Mutating an antibody Fv against an ArsR-type helix-turn-helix protein

The starting design was an antibody Fv that sat across several helices and the adjoining loops of its target, an HTH arsR-type domain-containing protein. All structures and binding outcomes here were computed, and none came from experiment.

Target sequence: MLASNIFFPELLAHTGQAASLLKAISNEHRLMILCTLQSGELSVGALNKSVSLSQSALSQHLAVLRKDNLVATRRDSQTIYYTIADERVLVLMQTLQTMFSQPEEKREMELS

Starting design: VH: EVQLVQSGAEVKKPGASVKVSCKASGYSFLFYAIHWVRQAPGQGLEWIGGILAIADDEVYRRKFQGRVTMTADTSTSTVYMELSSLRSEDTAVYYCARGNVFGAFDVWGQGTLVTVSS VL: DVQVTQSPSSLSASVGDRVTITCRSSQSVRRLPFRTTLSWYLHKPGKAPQLLIYEVSNRASGVPDRFSGSGSGTDFTLTISSLQPEDFATYYCMQYSSHRATFGQGTKVEIK

The predicted pose of the binder on its target:
Amino acid sequence: MLASNIFFPELLAHTGQAASLLKAISNEHRLMILCTLQSGELSVGALNKSVSLSQSALSQHLAVLRKDNLVATRRDSQTIYYTIADERVLVLMQTLQTMFSQPEEKREMELS
Amino acid sequence: EVQLVQSGAEVKKPGASVKVSCKASGYSFLFYAIHWVRQAPGQGLEWIGGILAIADDEVYRRKFQGRVTMTADTSTSTVYMELSSLRSEDTAVYYCARGNVFGAFDVWGQGTLVTVSS
Amino acid sequence: DVQVTQSPSSLSASVGDRVTITCRSSQSVRRLPFRTTLSWYLHKPGKAPQLLIYEVSNRASGVPDRFSGSGSGTDFTLTISSLQPEDFATYYCMQYSSHRATFGQGTKVEIK
């Protein structure tokens, strides 16, 4: 069989949605935010500790992610929590993590 | 290979503190929470708390609030759990575990026996 | 706090028996809109706990087909279709939400 004629009909039917998802996460800061949230919800204060952004810049990136329904909010008293709202985001973050990971031991040797 | 390796057994007197270490290897340490779970003799598993190093975010079970502190050393990929004001009922095997993105503890340390006796 | 109750507390069974353990949570088990964060663990004396089932019904890597999970909302079940000698252990369900975990009290499965 020449170069396998494997079709992914679901992806082909959803190329616009897939492109929109990739565009929404194609930013270093938004990737960091999403990677941080993959373990569960976090307050805006906790997110701000993981990224080197002003509060206004963080808010702008969160608004982009909210508009595309990649994250959702819940309110607990005076605290707003963000969580990943799209399962595809978790899959993508883990895939990227696998693609760019180095073994911890190897990384330490490179730094010394 | 993903591994969690804990420090050795401890014997303590009531009122003292204990600090148990958990060294992670083989995965992206910063992005996965490390949780602590204990089992006292004749008892079930009891969750103590967890820490997500990249966000410096710690959550503790209410009954341990004020007695437990969890910290992370990102340079050595090591989490520490310190339990203070020890009582005899704190005698248990203490485990660290990695929380994965599916909300499950998929990798566990070997356990650390902490004995509190007068 | 979320409360999690297992039933039964213990049971005696023979090799080859079908074993069913139930888990009830005081609150609906959701960490994300699309995920039910309920997992099952096997624990033997002198060994670390072992993940069997995550997200209600998915077997962890290396877990035999005889283990299955089901349920929704607040009620969940672990089933061992044909008990083997190595399955005599204590089983725990765990609910996870907002970076907090709650274990059931455990179910000890003993050889008859």

Residues are numbered sequentially along each chain, not by an antibody scheme. VH Phe31 in CDR-H1 lay against target Met32 and Cys35, while CDR-H2 covered target Ser39, Leu42, Ala46 and Ser50. VH Val101 in CDR-H3 met target Gln38 and Gln94. From VL, CDR-L1 reached the target's stretch from Ile84 to Leu90, and CDR-L3 hydrogen-bonded to target Glu41. This design served as the current lead until a mutant bettered it.

I54W in VH was expected to lower affinity for the target. Ile54, in CDR-H2, had rested against Ser50 on a target helix, but the tryptophan mutant could not be placed reliably. The indole may have been too bulky for that spot, and isoleucine stayed.

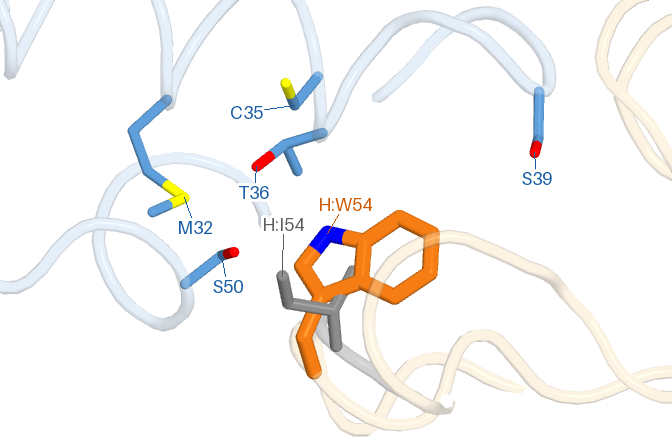
VH I54W, with the old side chain in gray, the new one in orange and target Met32, Cys35, Thr36, Ser39 and Ser50 in blue. In every panel, a dashed line is a polar contact in that particular model; only those that persist from model to model count as bonds in the text.

When VH took on F102Y, the predicted result was an improvement in binding. This CDR-H3 residue only grazed target Gln94, whether as phenylalanine or as tyrosine. An added hydroxyl can suit a ring at the polar edge of an interface, but the contacts did not explain the gain. The mutant became the current lead.

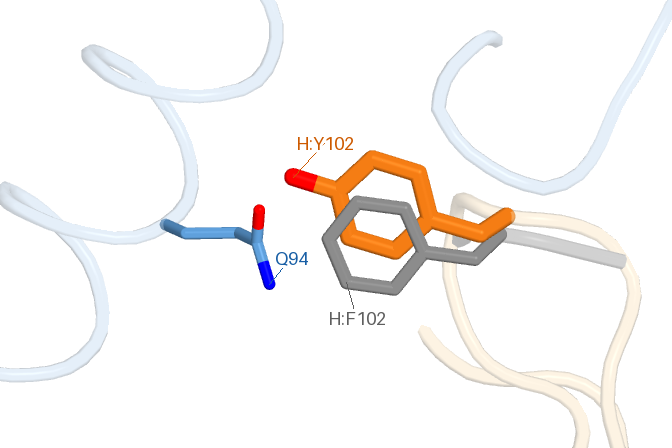
VH F102Y beside target Gln94.

As a result of VH F31I, much of the predicted affinity was lost. The CDR-H1 phenylalanine had lain against target Met32 and Cys35, whose sulfur-containing side chains are good partners for an aromatic ring. With isoleucine, no trustworthy complex emerged, suggesting that hydrophobicity alone could not replace the flat ring. The mutation was dropped.

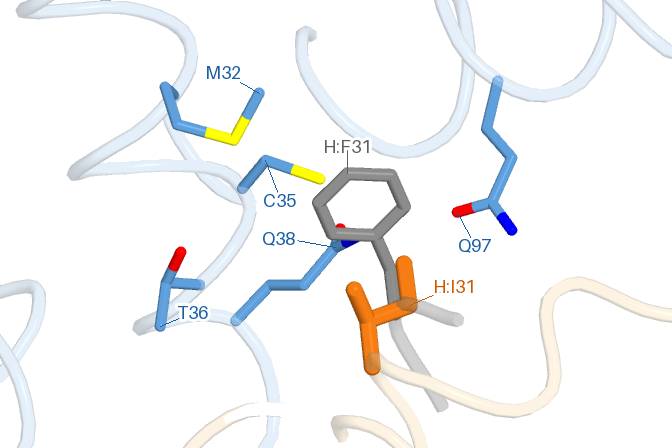
VH F31I with target Met32, Cys35, Thr36, Gln38 and Gln97.

A55V in VH was expected to raise affinity for the target. Alanine at this CDR-H2 position had only skimmed the surface, whereas valine settled against Ala46 and Lys49 on a target helix. Its extra methyl groups probably filled spare room, outweighing the loss of the contact between VH Asp57 and target Leu42. A55V joined F102Y in the current lead.

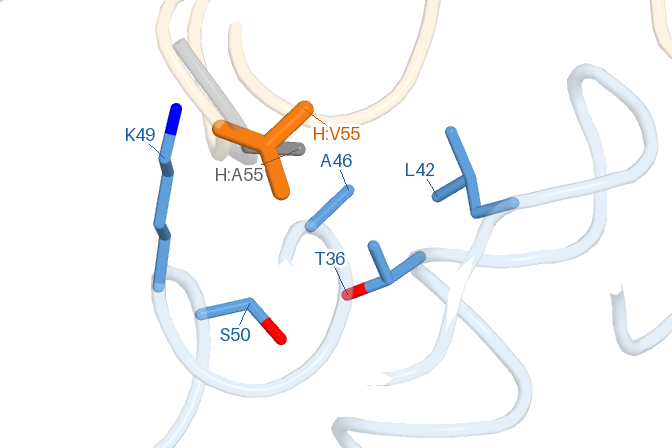
VH A55V among target Thr36, Leu42, Ala46, Lys49 and Ser50.

With S28N in VH, the modelled result was essentially no change in binding. Ser28 in CDR-H1 had hydrogen-bonded to target Gln97, which asparagine merely brushed. Elsewhere, VL Arg35 gained contact with target Leu90. Either the hydrogen bond was worth little or the new packing offset its loss. The current lead kept serine.

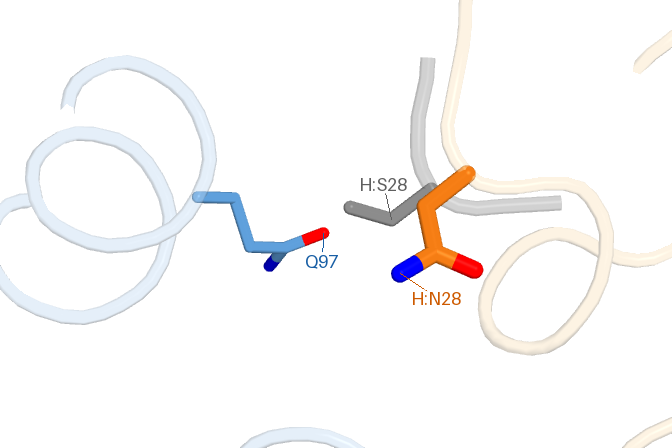
VH S28N beside target Gln97.

Following VH S28R, predicted affinity fell sharply. Where serine had bonded to target Gln97, arginine left the arrangement of the complex uncertain. Since asparagine had given up the same bond at no clear cost, arginine's length or positive charge was the likelier cause. Serine again stayed.

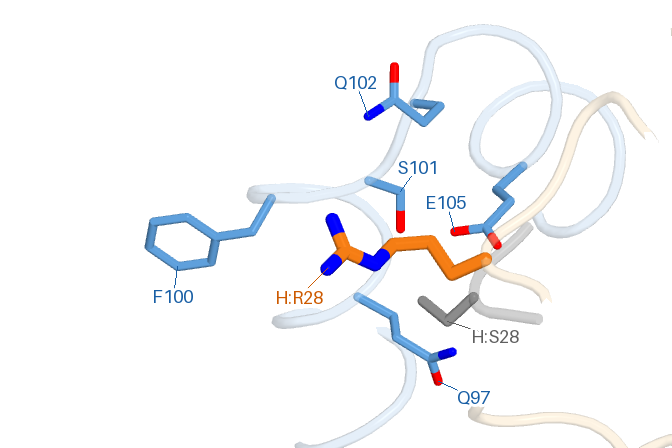
VH S28R with target Gln97, Phe100, Ser101, Gln102 and Glu105.

I54Q in VH was expected to lower affinity greatly. Isoleucine had leaned on target Ser50, and although glutamine can in principle hydrogen-bond to a serine, this mutant yielded no dependable binding mode. Taken with the tryptophan result, this suggested a preference for a compact, nonpolar side chain. Isoleucine was retained.

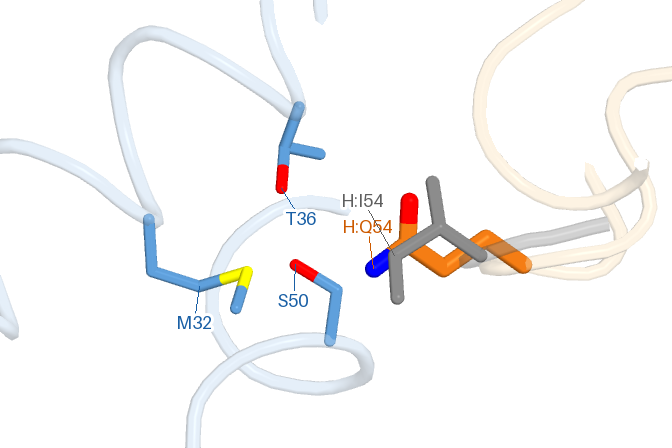
VH I54Q near target Met32, Thr36 and Ser50.

When VH took on L52F, the computed result was a large loss of binding. Leucine in CDR-H2 had fitted against target Ser39 and Leu42, but phenylalanine made only glancing contact with that serine, and the Fv shifted. New contacts formed, including a salt bridge from VL Arg30 to target Glu41, while VH Val55 left target Lys49 and VL Phe34 left target Ile84 and Asp86. The ring seemed to force a poorer overall fit, and it was not kept.

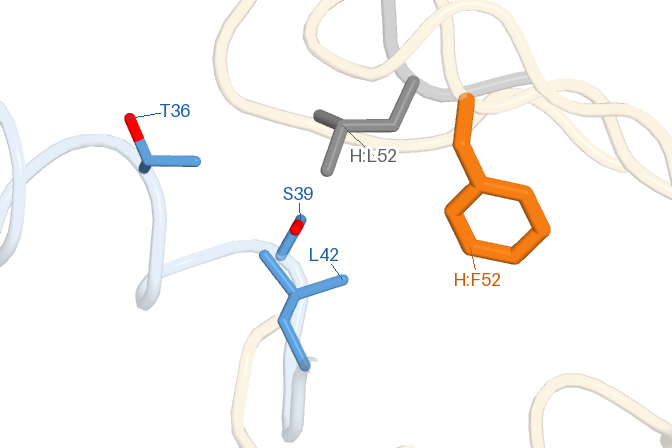
VH L52F with target Thr36, Ser39 and Leu42.

As a result of VH F31W, modelled affinity dropped steeply. In the current lead, Phe31 covered target Met32, Cys35 and Thr36, and its backbone hydrogen-bonded to target Ser39. The tryptophan mutant could not be positioned with confidence. With isoleucine also disfavored, the site appeared to select for phenylalanine's size and shape together, and that residue remained.

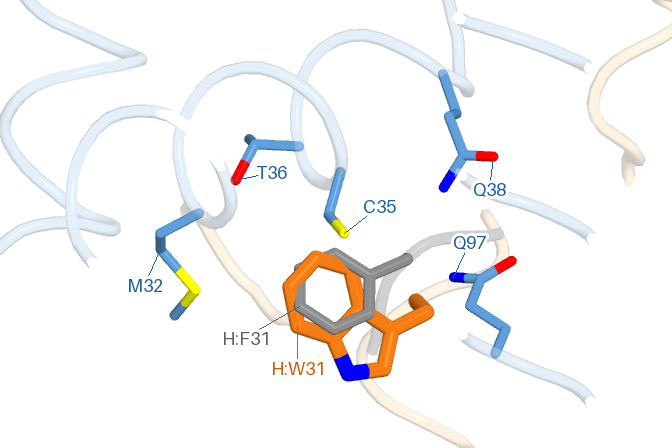
VH F31W among target Met32, Cys35, Thr36, Gln38 and Gln97.

L52N in VH was expected to weaken affinity severely. Asparagine is close to leucine in size, but it offered a polar amide where leucine had packed with target Ser39 and Leu42, and no convincing complex was found. Alongside L52F, this implied a need for both nonpolar character and modest bulk. The current lead was unchanged.

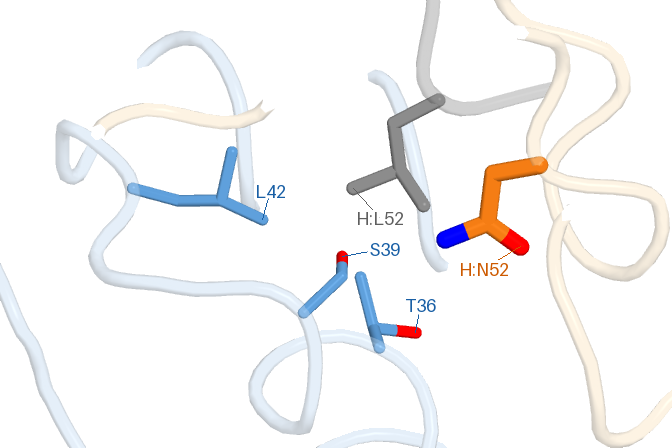
VH L52N near target Thr36, Ser39 and Leu42.

With V101E in VH, the predicted result was a major loss of binding. The CDR-H3 valine had sat against target Gln38, and the glutamate mutant had no reliable placement. One plausible reason was the cost of partly burying a carboxylate near target Gln38, Leu90 and Gln94, none of which could balance its charge. Valine stayed.

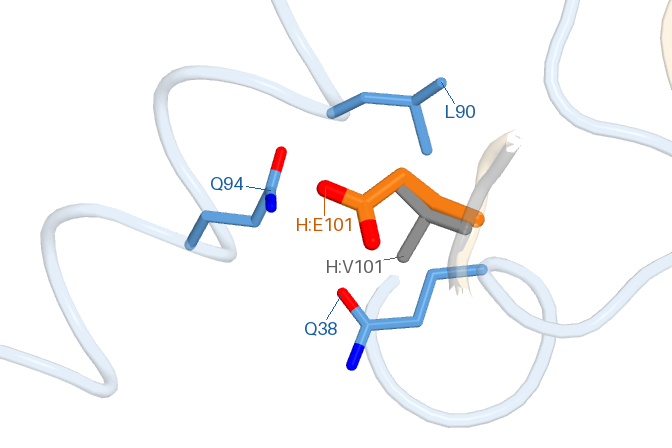
VH V101E laid onto the current lead's pose, with target Gln38, Leu90 and Gln94.

Through VH A33R, a great deal of predicted affinity was gained. Alanine in CDR-H1 had scarcely reached target Ser39, and arginine itself only brushed target Ser39, Glu41 and Leu42. The Fv shifted, however: VH Val55 added contact with target Ser50, VH Asp57 regained target Leu42, and VL Arg31 formed a salt bridge with target Glu87. Meanwhile VL Phe34 left target Ile84, Ala85 and Asp86. The benefit may have come from this reseating, perhaps helped by a positive charge near target Glu41. A33R was carried into the current lead.

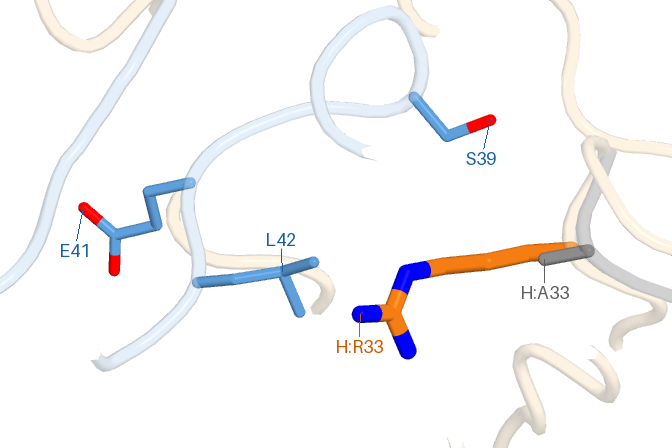
VH A33R with target Ser39, Glu41 and Leu42.

V55L in VH was expected to reduce affinity substantially. Leucine kept valine's contacts with target Leu42, Ala46, Lys49 and Ser50 and also reached target Thr36. But VH Phe31 lost its backbone hydrogen bond to target Ser39, VH Ile54 came off target Ser50, and VH Asp57 came off target Leu42. The longer side chain apparently propped its neighbors away, a reminder to look beyond the mutated residue's own contacts. Valine was retained.

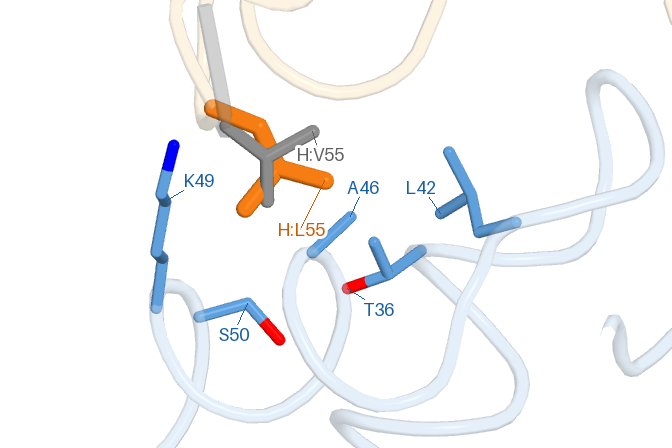
VH V55L among target Thr36, Leu42, Ala46, Lys49 and Ser50.

When VL took on H99T, the computed result was about the same binding. The CDR-L3 histidine had touched target Gly40 and hydrogen-bonded to the backbone of target Glu41, and threonine kept only the glycine contact. VL Ser98 also lost its bond to target Glu41, and VH Ile54 its contact with target Ser50. These interactions seemed dispensable in this setting, but the mutant offered no advantage and was not adopted.

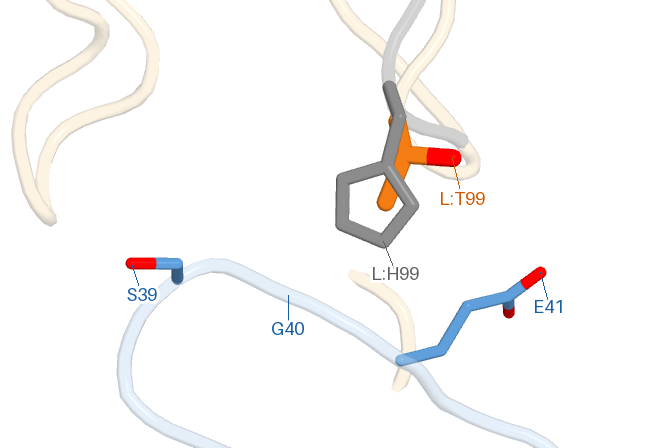
VL H99T beside target Ser39, Gly40 and Glu41.

As a result of VL H99N, predicted affinity was neither clearly gained nor lost. Asparagine preserved the bond to the backbone of target Glu41 but gave up the packing with target Gly40, and VL Ser98 again lost its hydrogen bond. Each of histidine's interactions had now been removed with little effect, suggesting a tolerant position. Histidine stayed.

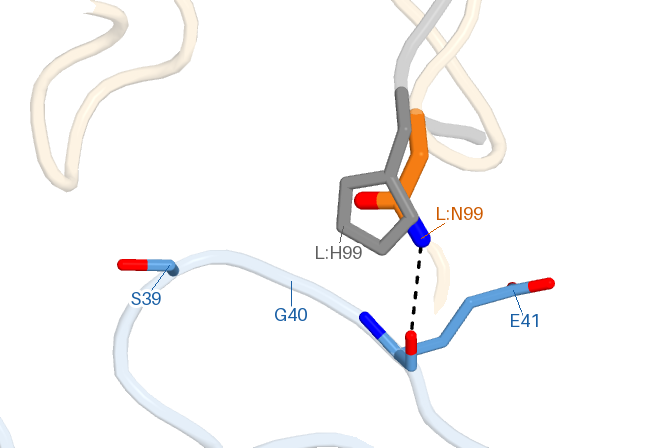
VL H99N with target Ser39, Gly40 and Glu41.

V101H in VH was expected to leave affinity roughly intact. Valine had contacted target Gln38 and Gln94; histidine kept the former contact and hydrogen-bonded to the latter. That bond may have been offset by the loss of the VH Phe31 bond to target Ser39 and the VL Arg31 salt bridge to target Glu87. Tolerance of histidine hinted that glutamate's problem had been charge more than size, although the two were tried in different leads. Valine remained.

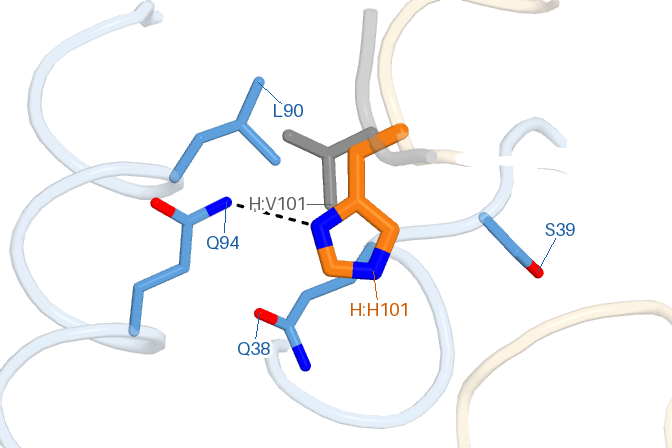
VH V101H among target Gln38, Ser39, Leu90 and Gln94.

The best design overall carried VH A33R, A55V and F102Y, with VL unchanged. It was predicted to bind far better than the start, and its interface was modelled with confidence.

Final design: VH: EVQLVQSGAEVKKPGASVKVSCKASGYSFLFYRIHWVRQAPGQGLEWIGGILAIVDDEVYRRKFQGRVTMTADTSTSTVYMELSSLRSEDTAVYYCARGNVYGAFDVWGQGTLVTVSS VL: DVQVTQSPSSLSASVGDRVTITCRSSQSVRRLPFRTTLSWYLHKPGKAPQLLIYEVSNRASGVPDRFSGSGSGTDFTLTISSLQPEDFATYYCMQYSSHRATFGQGTKVEIK

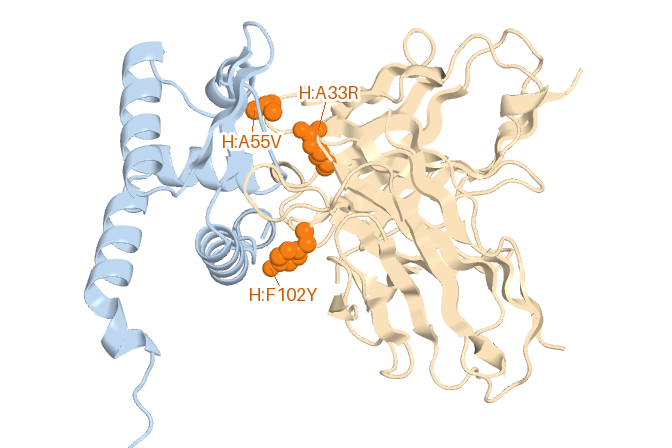
The whole final complex, with the target in pale blue, the Fv in pale orange and the side chains of VH Arg33, Val55 and Tyr102 as orange spheres.

For this target, the predictions favored closely sized nonpolar side chains in VH: phenylalanine at 31 against target Met32, Cys35 and Thr36, leucine at 52 against target Leu42, isoleucine at 54 beside target Ser50, and valine at 55 among target Leu42, Ala46, Lys49 and Ser50. They also favored arginine at VH 33 and tyrosine at VH 102, although neither made close contact. VH 101, facing target Gln38 and Gln94, accepted valine or histidine.

In the final model, VL Arg31 paired with target Glu87, VL Leu32 covered target Ile84 to Glu87, and VL Phe34 lay on the target's strands, though none of these was tested by mutation. VL 99 accepted histidine, threonine or asparagine. The predictions argued against extra bulk at VH 31, 52, 54 and 55, isoleucine at VH 31, polar amides at VH 52 and 54, arginine at VH 28 and glutamate at VH 101.